# A nanobody against a Cutaneotrichosporon F5/8 type C domain-containing protein

The target was an F5/8 type C domain-containing protein from Cutaneotrichosporon, possibly a single domain of it: MDQDLIPAGTTVHVPHTLVGTRRLSMLNDDDAGWTSTSTPTWINLRFPAPITASRIAITFHGGFVATSIILSASKKLAKVFPEDVNRRQVFQFPKTEMETLKLEMPGSTDNQGRITVYRVEVLE

The starting nanobody, numbered sequentially along its chain: QVKLEESGGGLVQAGGSLRLSCAASGRTSSIDNMGWFRQTPGKERELVAAILWDDGRTHYADSVKGRFTISRDNAKSTVYLQMNSLKPEDTAVYYCAAYDPVIERDYWGPGTQVTVSS

This is the structural model for those sequences.
């Protein structure tokens, strides 16, 4: 079952947000998205209760894609390498119970260091 | 609490230039980046250019790189968009926007029309 496990009440934390974009859009189907102002950057999800997951799905805007993502909870889970495409991309990590999930993104396919994320989902 | 007002729009021939201004007033101390967006009828607003307040770093849409320049004048609380080598495709309403990270909200100006004739 490919169901998004992110609970209601999850908060999203980012270091900076480019004008005209919203950090919370990445958890909702409102299509506004979030764009970083520079790289390195990060996204930290804080869940109101622990979840157990093994995959993450991320939708970027092509041309504004993280060249790598370091996924961590209480410890490092994985390093993954998105393709520079618009489509939803799914990445696996070891099945883990987590209260937070952090995505560190040191670089971008955009030469001005922008990363645009439309959606993040966390999967079983 | 922040008011933005654009000026400098108008009609110009292809290949010409225009300079847009956006004056910010009110409680502007929290604003950490500003930008210009444009919108044509039936389409979503799109980012044209943005400038980061702290370090002055700029961002541009690919379609305007090399032709448009965003800048700011901190003494006047004003941002500018210098538009050179204008094309009919640049015809749009141009909006100034500012982001306040404290209240997590954008402020928008009412917009100024730019029309580029061929």
């Amino acid at each position: 079952m490919d169901q998004d496990l992110i609970p209601a009440g999850t908060t999203v934390h980012v270091p900076h947000t480019l004008v005209g974009t919203r950090r919370l859009s990445m958890l909702n189907d409102d299509d506004a998205g979030w764009t970083s102002t520079s790289t390195p950057t990060w996204i930290n999800l804080r869940f109101p209760a622990p979840i157990t997951a093994s995959r993450i799905a991320i939708t970027f805007h092509g041309g504004f894609v993280a060249t790598s993502i370091i996924l961590s909870a209480s410890k490092k889970l994985a390093k993954v390498f998105p393709e520079d495409v618009n489509r939803r991309q799914v990445f696996q990590f070891p099945k883990t119970e987590m209260e937070t999930l952090k995505l560190e993104m040191p670089g971008s396919t955009d030469n001005q260091g922008r990363i645009t994320v439309y959606r993040v989902e966390v999967l079983e | 609490q922040v008011k933005l007002e654009e000026s400098g729009g108008g009609l110009v021939q292809a290949g010409g230039s225009l300079r847009l201004s956006c004056a910010a007033s009110g409680r502007t101390s929290s604003i950490d980046n500003m930008g210009w967006f444009r919108q044509t009828p039936g389409k979503e607003r799109e980012l044209v250019a943005a400038i980061l307040w702290d370090d002055g770093r700029t961002h541009y849409a690919d379609s305007v790189k090399g032709r448009f320049t965003i800048s700011r004048d901190n003494a006047k609380s004003t941002v500018y968009l210098q538009m050179n080598s204008l094309k009919p495709e640049d015809t749009a309403v141009y909006y100034c926007a500012a982001y306040d990270p404290v209240i997590e909200r954008d402020y928008w100006g009412p917009g100024t029309q730019v029309t580029v004739s061929s």

Every structure and outcome described here was computed, and none was measured.

## CDR2 and CDR1

The first round introduced L52P/T58H into the binder's CDR2, where L52 rested against target T37 and T58 grazed target Q112. The calculation strongly disfavored the pair, and the starting design remained the reference. No reliable binding mode emerged. Proline may have distorted the backbone, but its effect could not be separated from that of histidine.

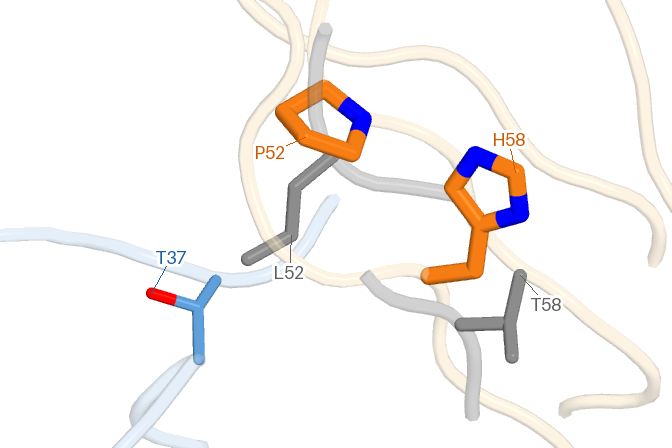
L52P/T58H near target T37, with old side chains in gray, new ones in orange and target residues in blue. The close-ups each come from a single predicted structure, whose polar contacts are dashed; the text counts only contacts that most of the models share.

G35I/T58I came next, replacing a CDR1 glycine that brushed target V19 and the same threonine. This pair was heavily disfavored and could not be docked with confidence. Isoleucine might have crowded the space left by glycine, although either mutation could have been responsible.

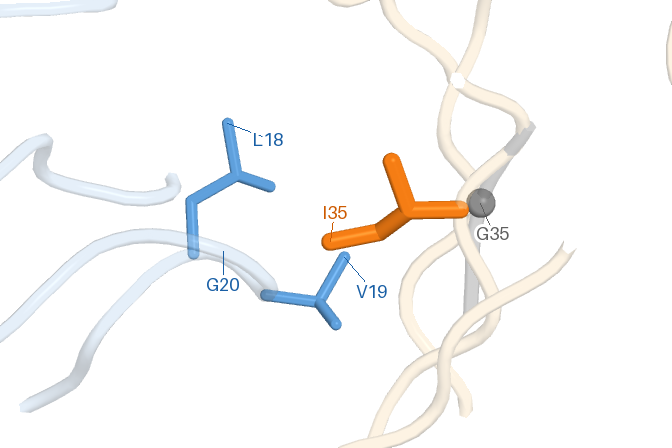
G35I, overlaid on the reference pose, near target L18, V19 and G20.

## CDR3 and the helix at target R23

E104D shortened a CDR3 side chain that formed a salt bridge with target R23. It was strongly favored and became the reference. D104 kept the bridge, lay against R22 and R23, and hydrogen-bonded to the target backbone at R23 and L24, while its own backbone bonded to R22. Binder Y99 and the backbone of P101 gained hydrogen bonds to R23, though binder D106 lost its salt bridge to R22. The shorter side chain probably drew the loop closer and placed its carboxylate where the helix backbone could donate hydrogen bonds.

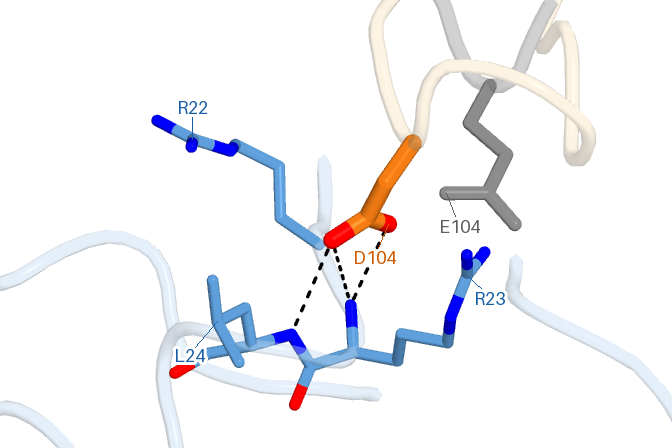
E104D beside target R22, R23 and L24.

T58G/D106E altered the threonine near target Q112 and the CDR3 aspartate that hydrogen-bonded to the backbone of target G20. The calculation disfavored it, leaving the reference in place. G58 made no lasting contact, E106 touched G20 without the hydrogen bond, and binder H59 lost a hydrogen bond to Q112 and its contact with R114. A looser CDR2 or an overlong side chain at 106 could each have contributed.

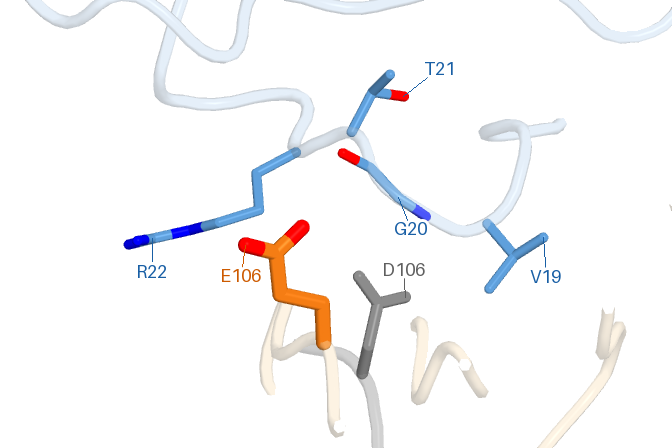
D106E beside target V19, G20, T21 and R22.

## The target loop at V19 and the adjoining helix

N33L/D104E restored glutamate at the R23 site and replaced a CDR1 asparagine that hydrogen-bonded to the backbone of target T17 and V19 while touching L18 and V19. The combination was sharply disfavored, with no dependable pose. Glutamate had supported a pose in the starting design, so suspicion fell on the leucine.

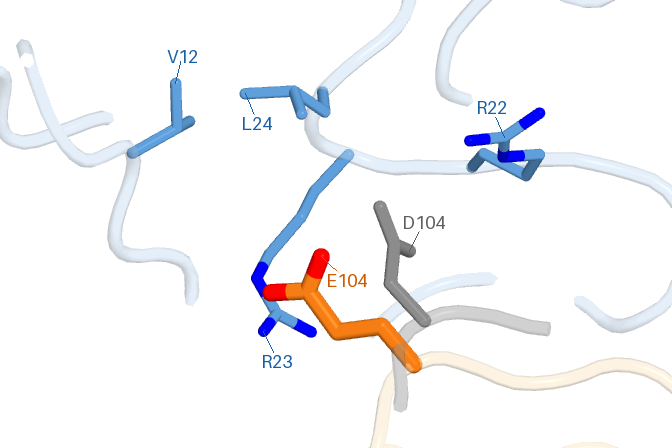
D104E, overlaid on the reference pose, near target V12, R22, R23 and L24.

The following round made N33L alone, at that same contact with the target loop. It too was strongly disfavored, and the binding mode was again uncertain, so leucine was sufficient to disrupt the model. Although similar in size to asparagine, it cannot hydrogen-bond through its side chain, and probably left the target backbone without partners.

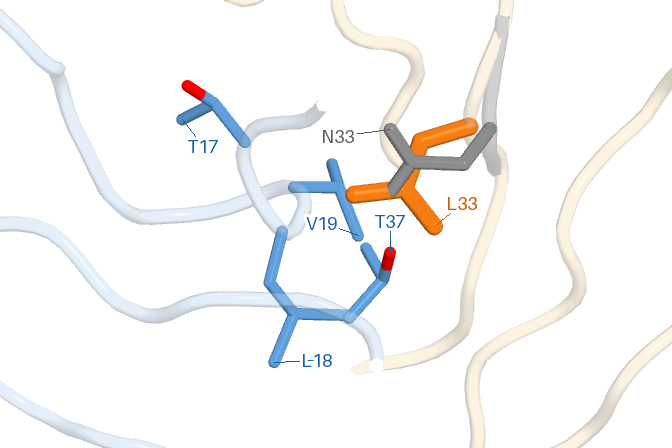
N33L, overlaid on the reference pose, near target T17, L18, V19 and T37.

D104K reversed the charge of the residue that held target R23 and the helix backbone. The calculation disfavored it by a wide margin and found no convincing complex. Lysine would be expected to repel the arginines and could not accept the backbone hydrogen bonds.

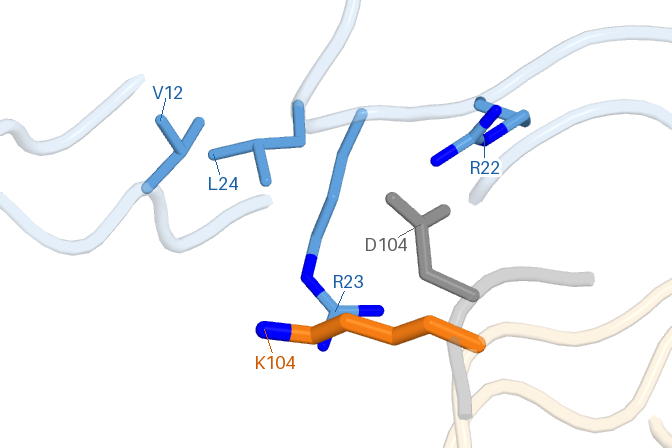
D104K, overlaid on the reference pose, near target V12, R22, R23 and L24.

## Contacts with target T37 and V19

L52I/T58M changed the leucine against target T37 and the threonine at the edge of Q112. The pair was favored and carried forward as the reference. I52 still met T37, and M58 only skimmed Q112. Elsewhere, binder D54 gained a hydrogen bond to target H16, and D106 settled against G20. A small adjustment in how the binder sat may have helped, but neither mutation could be credited alone.

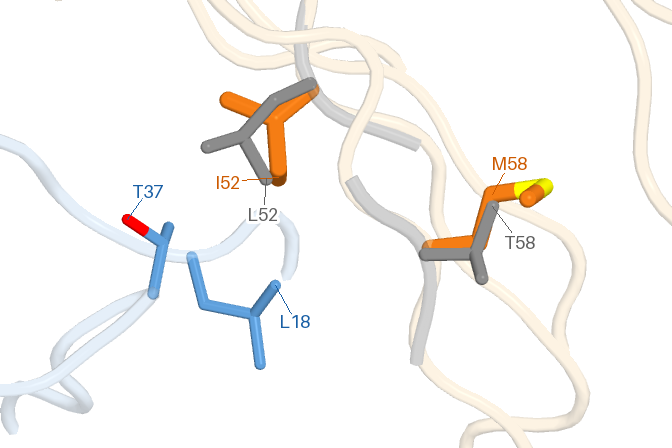
L52I/T58M near target L18 and T37.

N33I returned to the asparagine bonded to the backbone of target T17 and V19. Isoleucine was strongly disfavored and gave no trustworthy pose. With both nonpolar replacements failing, the site appeared to need hydrogen bonding, despite the hydrophobic L18 and V19 nearby.

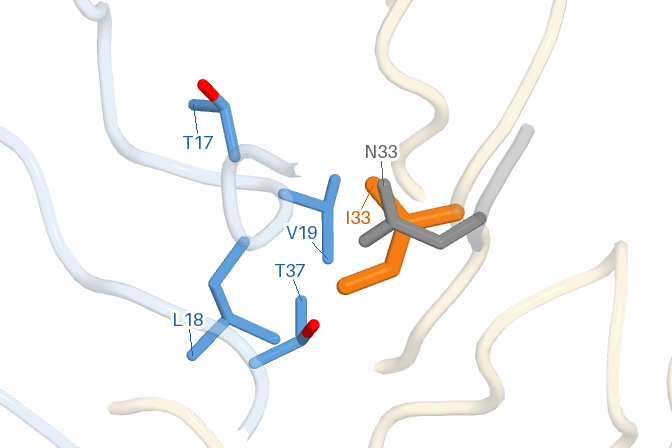
N33I, overlaid on the reference pose, near target T17, L18, V19 and T37.

Y99E replaced a CDR3 tyrosine that lay across target T17 and V19 and hydrogen-bonded to R23. The calculation came down heavily against it, and the binder's placement became uncertain. A possible attraction to R23 seemingly could not compensate for removing the ring and putting a charge beside valine.

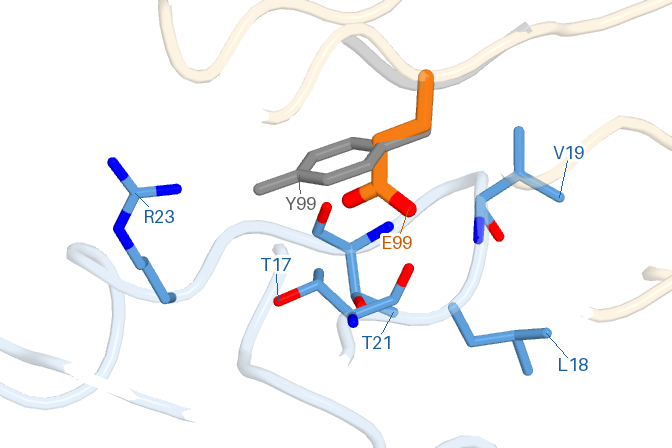
Y99E, overlaid on the reference pose, near target T17, L18, V19, T21 and R23.

## The backbone at target G20

D106N neutralized an aspartate that touched target V19 and G20 and hydrogen-bonded to the G20 backbone. This mutation was favored, giving a new reference. N106 bonded to the backbone of both G20 and T21, and framework residue W108 came into contact with G20. An amide can donate as well as accept hydrogen bonds, which probably suited this exposed backbone. The charge may have been dispensable because the R22 salt bridge was already gone.

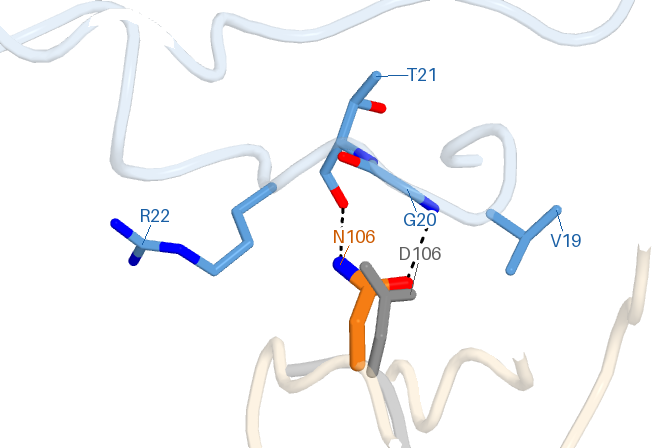
D106N beside target V19, G20, T21 and R22.

## CDR2 at target S38 and H16

R57Q replaced a CDR2 arginine that leaned on target S38. The calculation was essentially indifferent, and the reference was retained. Q57 made only glancing contacts with T37, S38 and Q112, suggesting that arginine's charge and packing contributed little.

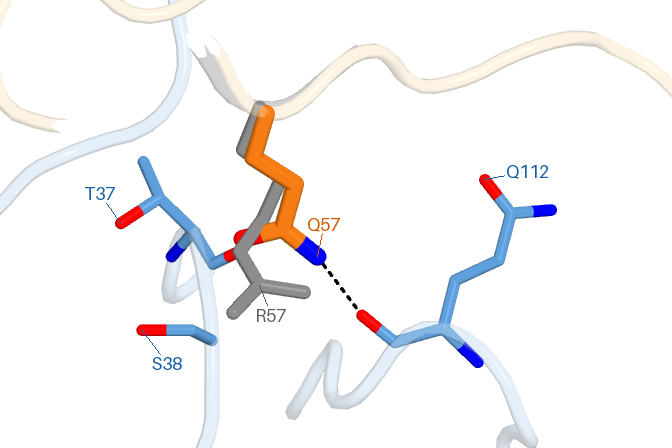
R57Q near target T37, S38 and Q112.

R57E put an acid in place of that arginine beside S38. It was strongly disfavored. E57 formed a salt bridge with target K102 in a shifted pose, while binder N33 lost contact with L18 and D104 lost its bridge to R23. Since glutamine had been tolerated, the negative charge probably caused the shift, gaining one ion pair at the expense of more valuable contacts.

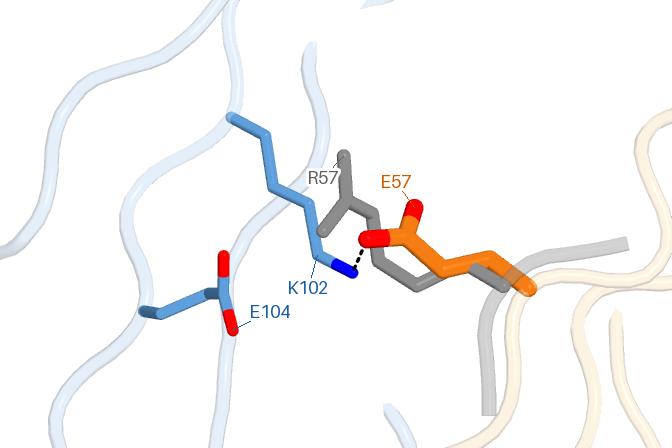
R57E near target K102 and E104, with the reference binder overlaid on the new pose.

D54T changed the aspartate that touched and hydrogen-bonded to target H16. It was neither favored nor disfavored, and was not kept. T54 preserved the contact without the hydrogen bond, which therefore seemed of little importance.

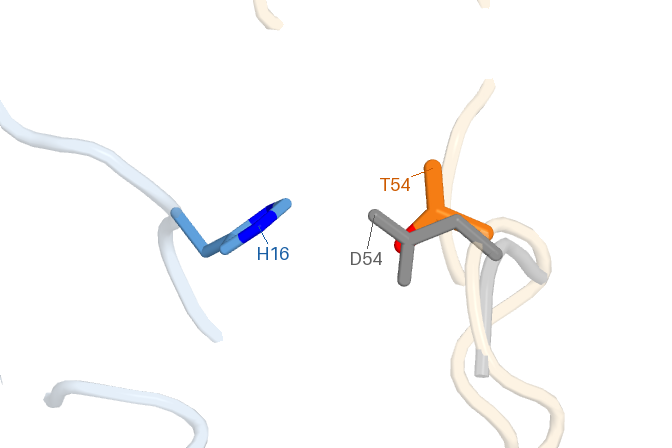
D54T beside target H16.

## The target segment from V19 to L24

D104Q substituted a longer, neutral side chain for the aspartate that bridged to target R23 and bonded to the backbone of R23 and L24. The calculation strongly disfavored it. Q104 touched and hydrogen-bonded to R23, but the salt bridge and backbone bonds disappeared. So did the bonds from binder Y99 and P101 to R23, and from D54 to H16. The aspartate had apparently organized a wider network.

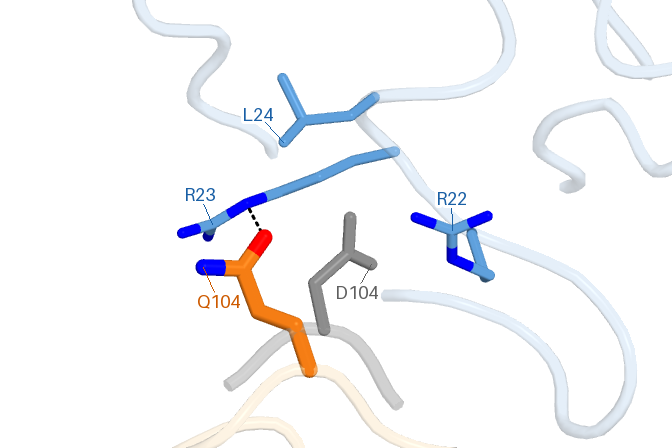
D104Q beside target R22, R23 and L24.

D104Y placed an aromatic ring at the same R23 site and was also heavily disfavored. Y104 merely rested against R23, and the same three supporting hydrogen bonds were lost. Together with the glutamate, lysine and glutamine results, this suggested that both short reach and negative charge mattered.

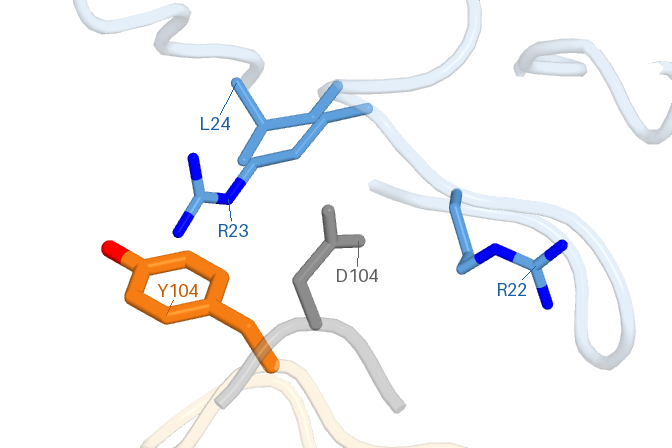
D104Y beside target R22, R23 and L24.

M34V shortened a CDR1 residue in marginal contact with target V19. The calculation showed no clear preference, so methionine stayed. Valine touched V19 just as lightly, consistent with a minor role in recognition.

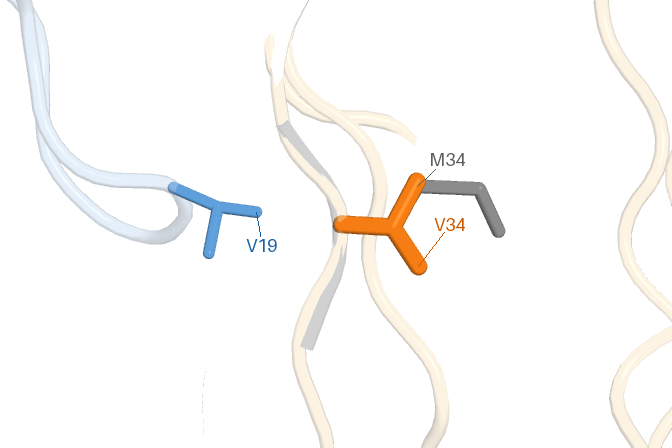
M34V near target V19.

N106K replaced the asparagine bonded to the backbone of target G20 and T21. Lysine was strongly disfavored, and no credible pose remained. It was probably too long to reproduce those bonds, and its charge may have clashed with nearby R22.

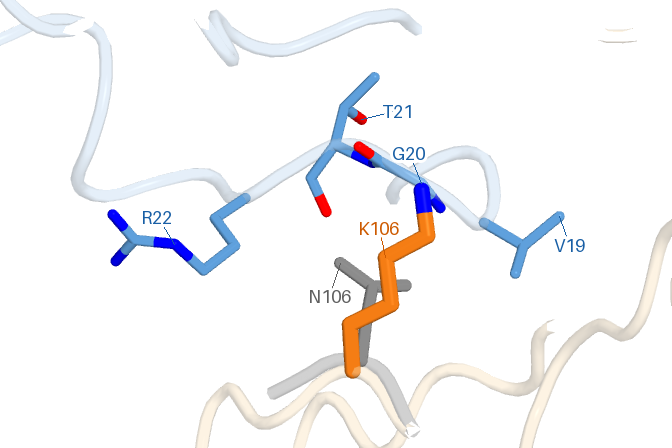
N106K, overlaid on the reference pose, near target V19, G20, T21 and R22.

## The complex as a whole

The best design carried L52I/T58M/E104D/D106N. It was strongly favored over the start, and its interface was predicted with confidence.

Its sequence was: QVKLEESGGGLVQAGGSLRLSCAASGRTSSIDNMGWFRQTPGKERELVAAIIWDDGRMHYADSVKGRFTISRDNAKSTVYLQMNSLKPEDTAVYYCAAYDPVIDRNYWGPGTQVTVSS

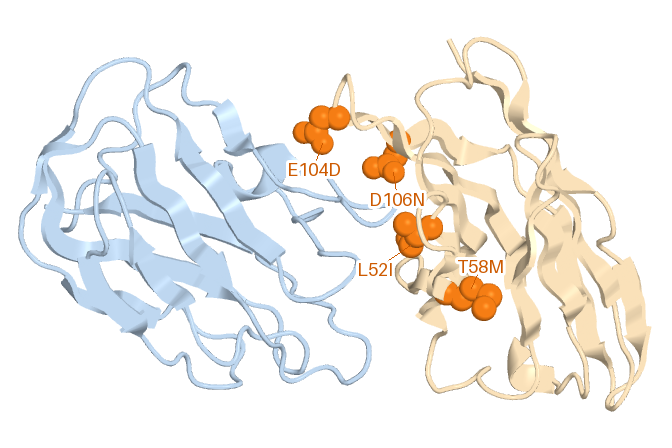
The final complex, with the target in pale blue, the binder in pale orange and side chains that differ from the start as orange spheres.

The predictions favored a binder that read the target's backbone from T17 to L24 with short polar side chains: asparagine at binder position 33 for T17 and V19, asparagine at 106 for G20 and T21, and aspartate at 104 for R23 and L24. Binder Y99 supplied a ring against V19 and a further bond to R23, while framework residues F37 and W108 covered the V19–G20 stretch. On the CDR2 side, I52 and H59 met target T37, with H59 also reaching Q112 and R114. Isoleucine at 52 and methionine at 58 were supported only as a pair.

Binder positions 34, 54 and 57 tolerated valine, threonine and glutamine, respectively, without predicted gain. The calculation argued against nonpolar residues at 33, an acid at 57 or 99, lysine at 106, and every tested alternative to aspartate at 104.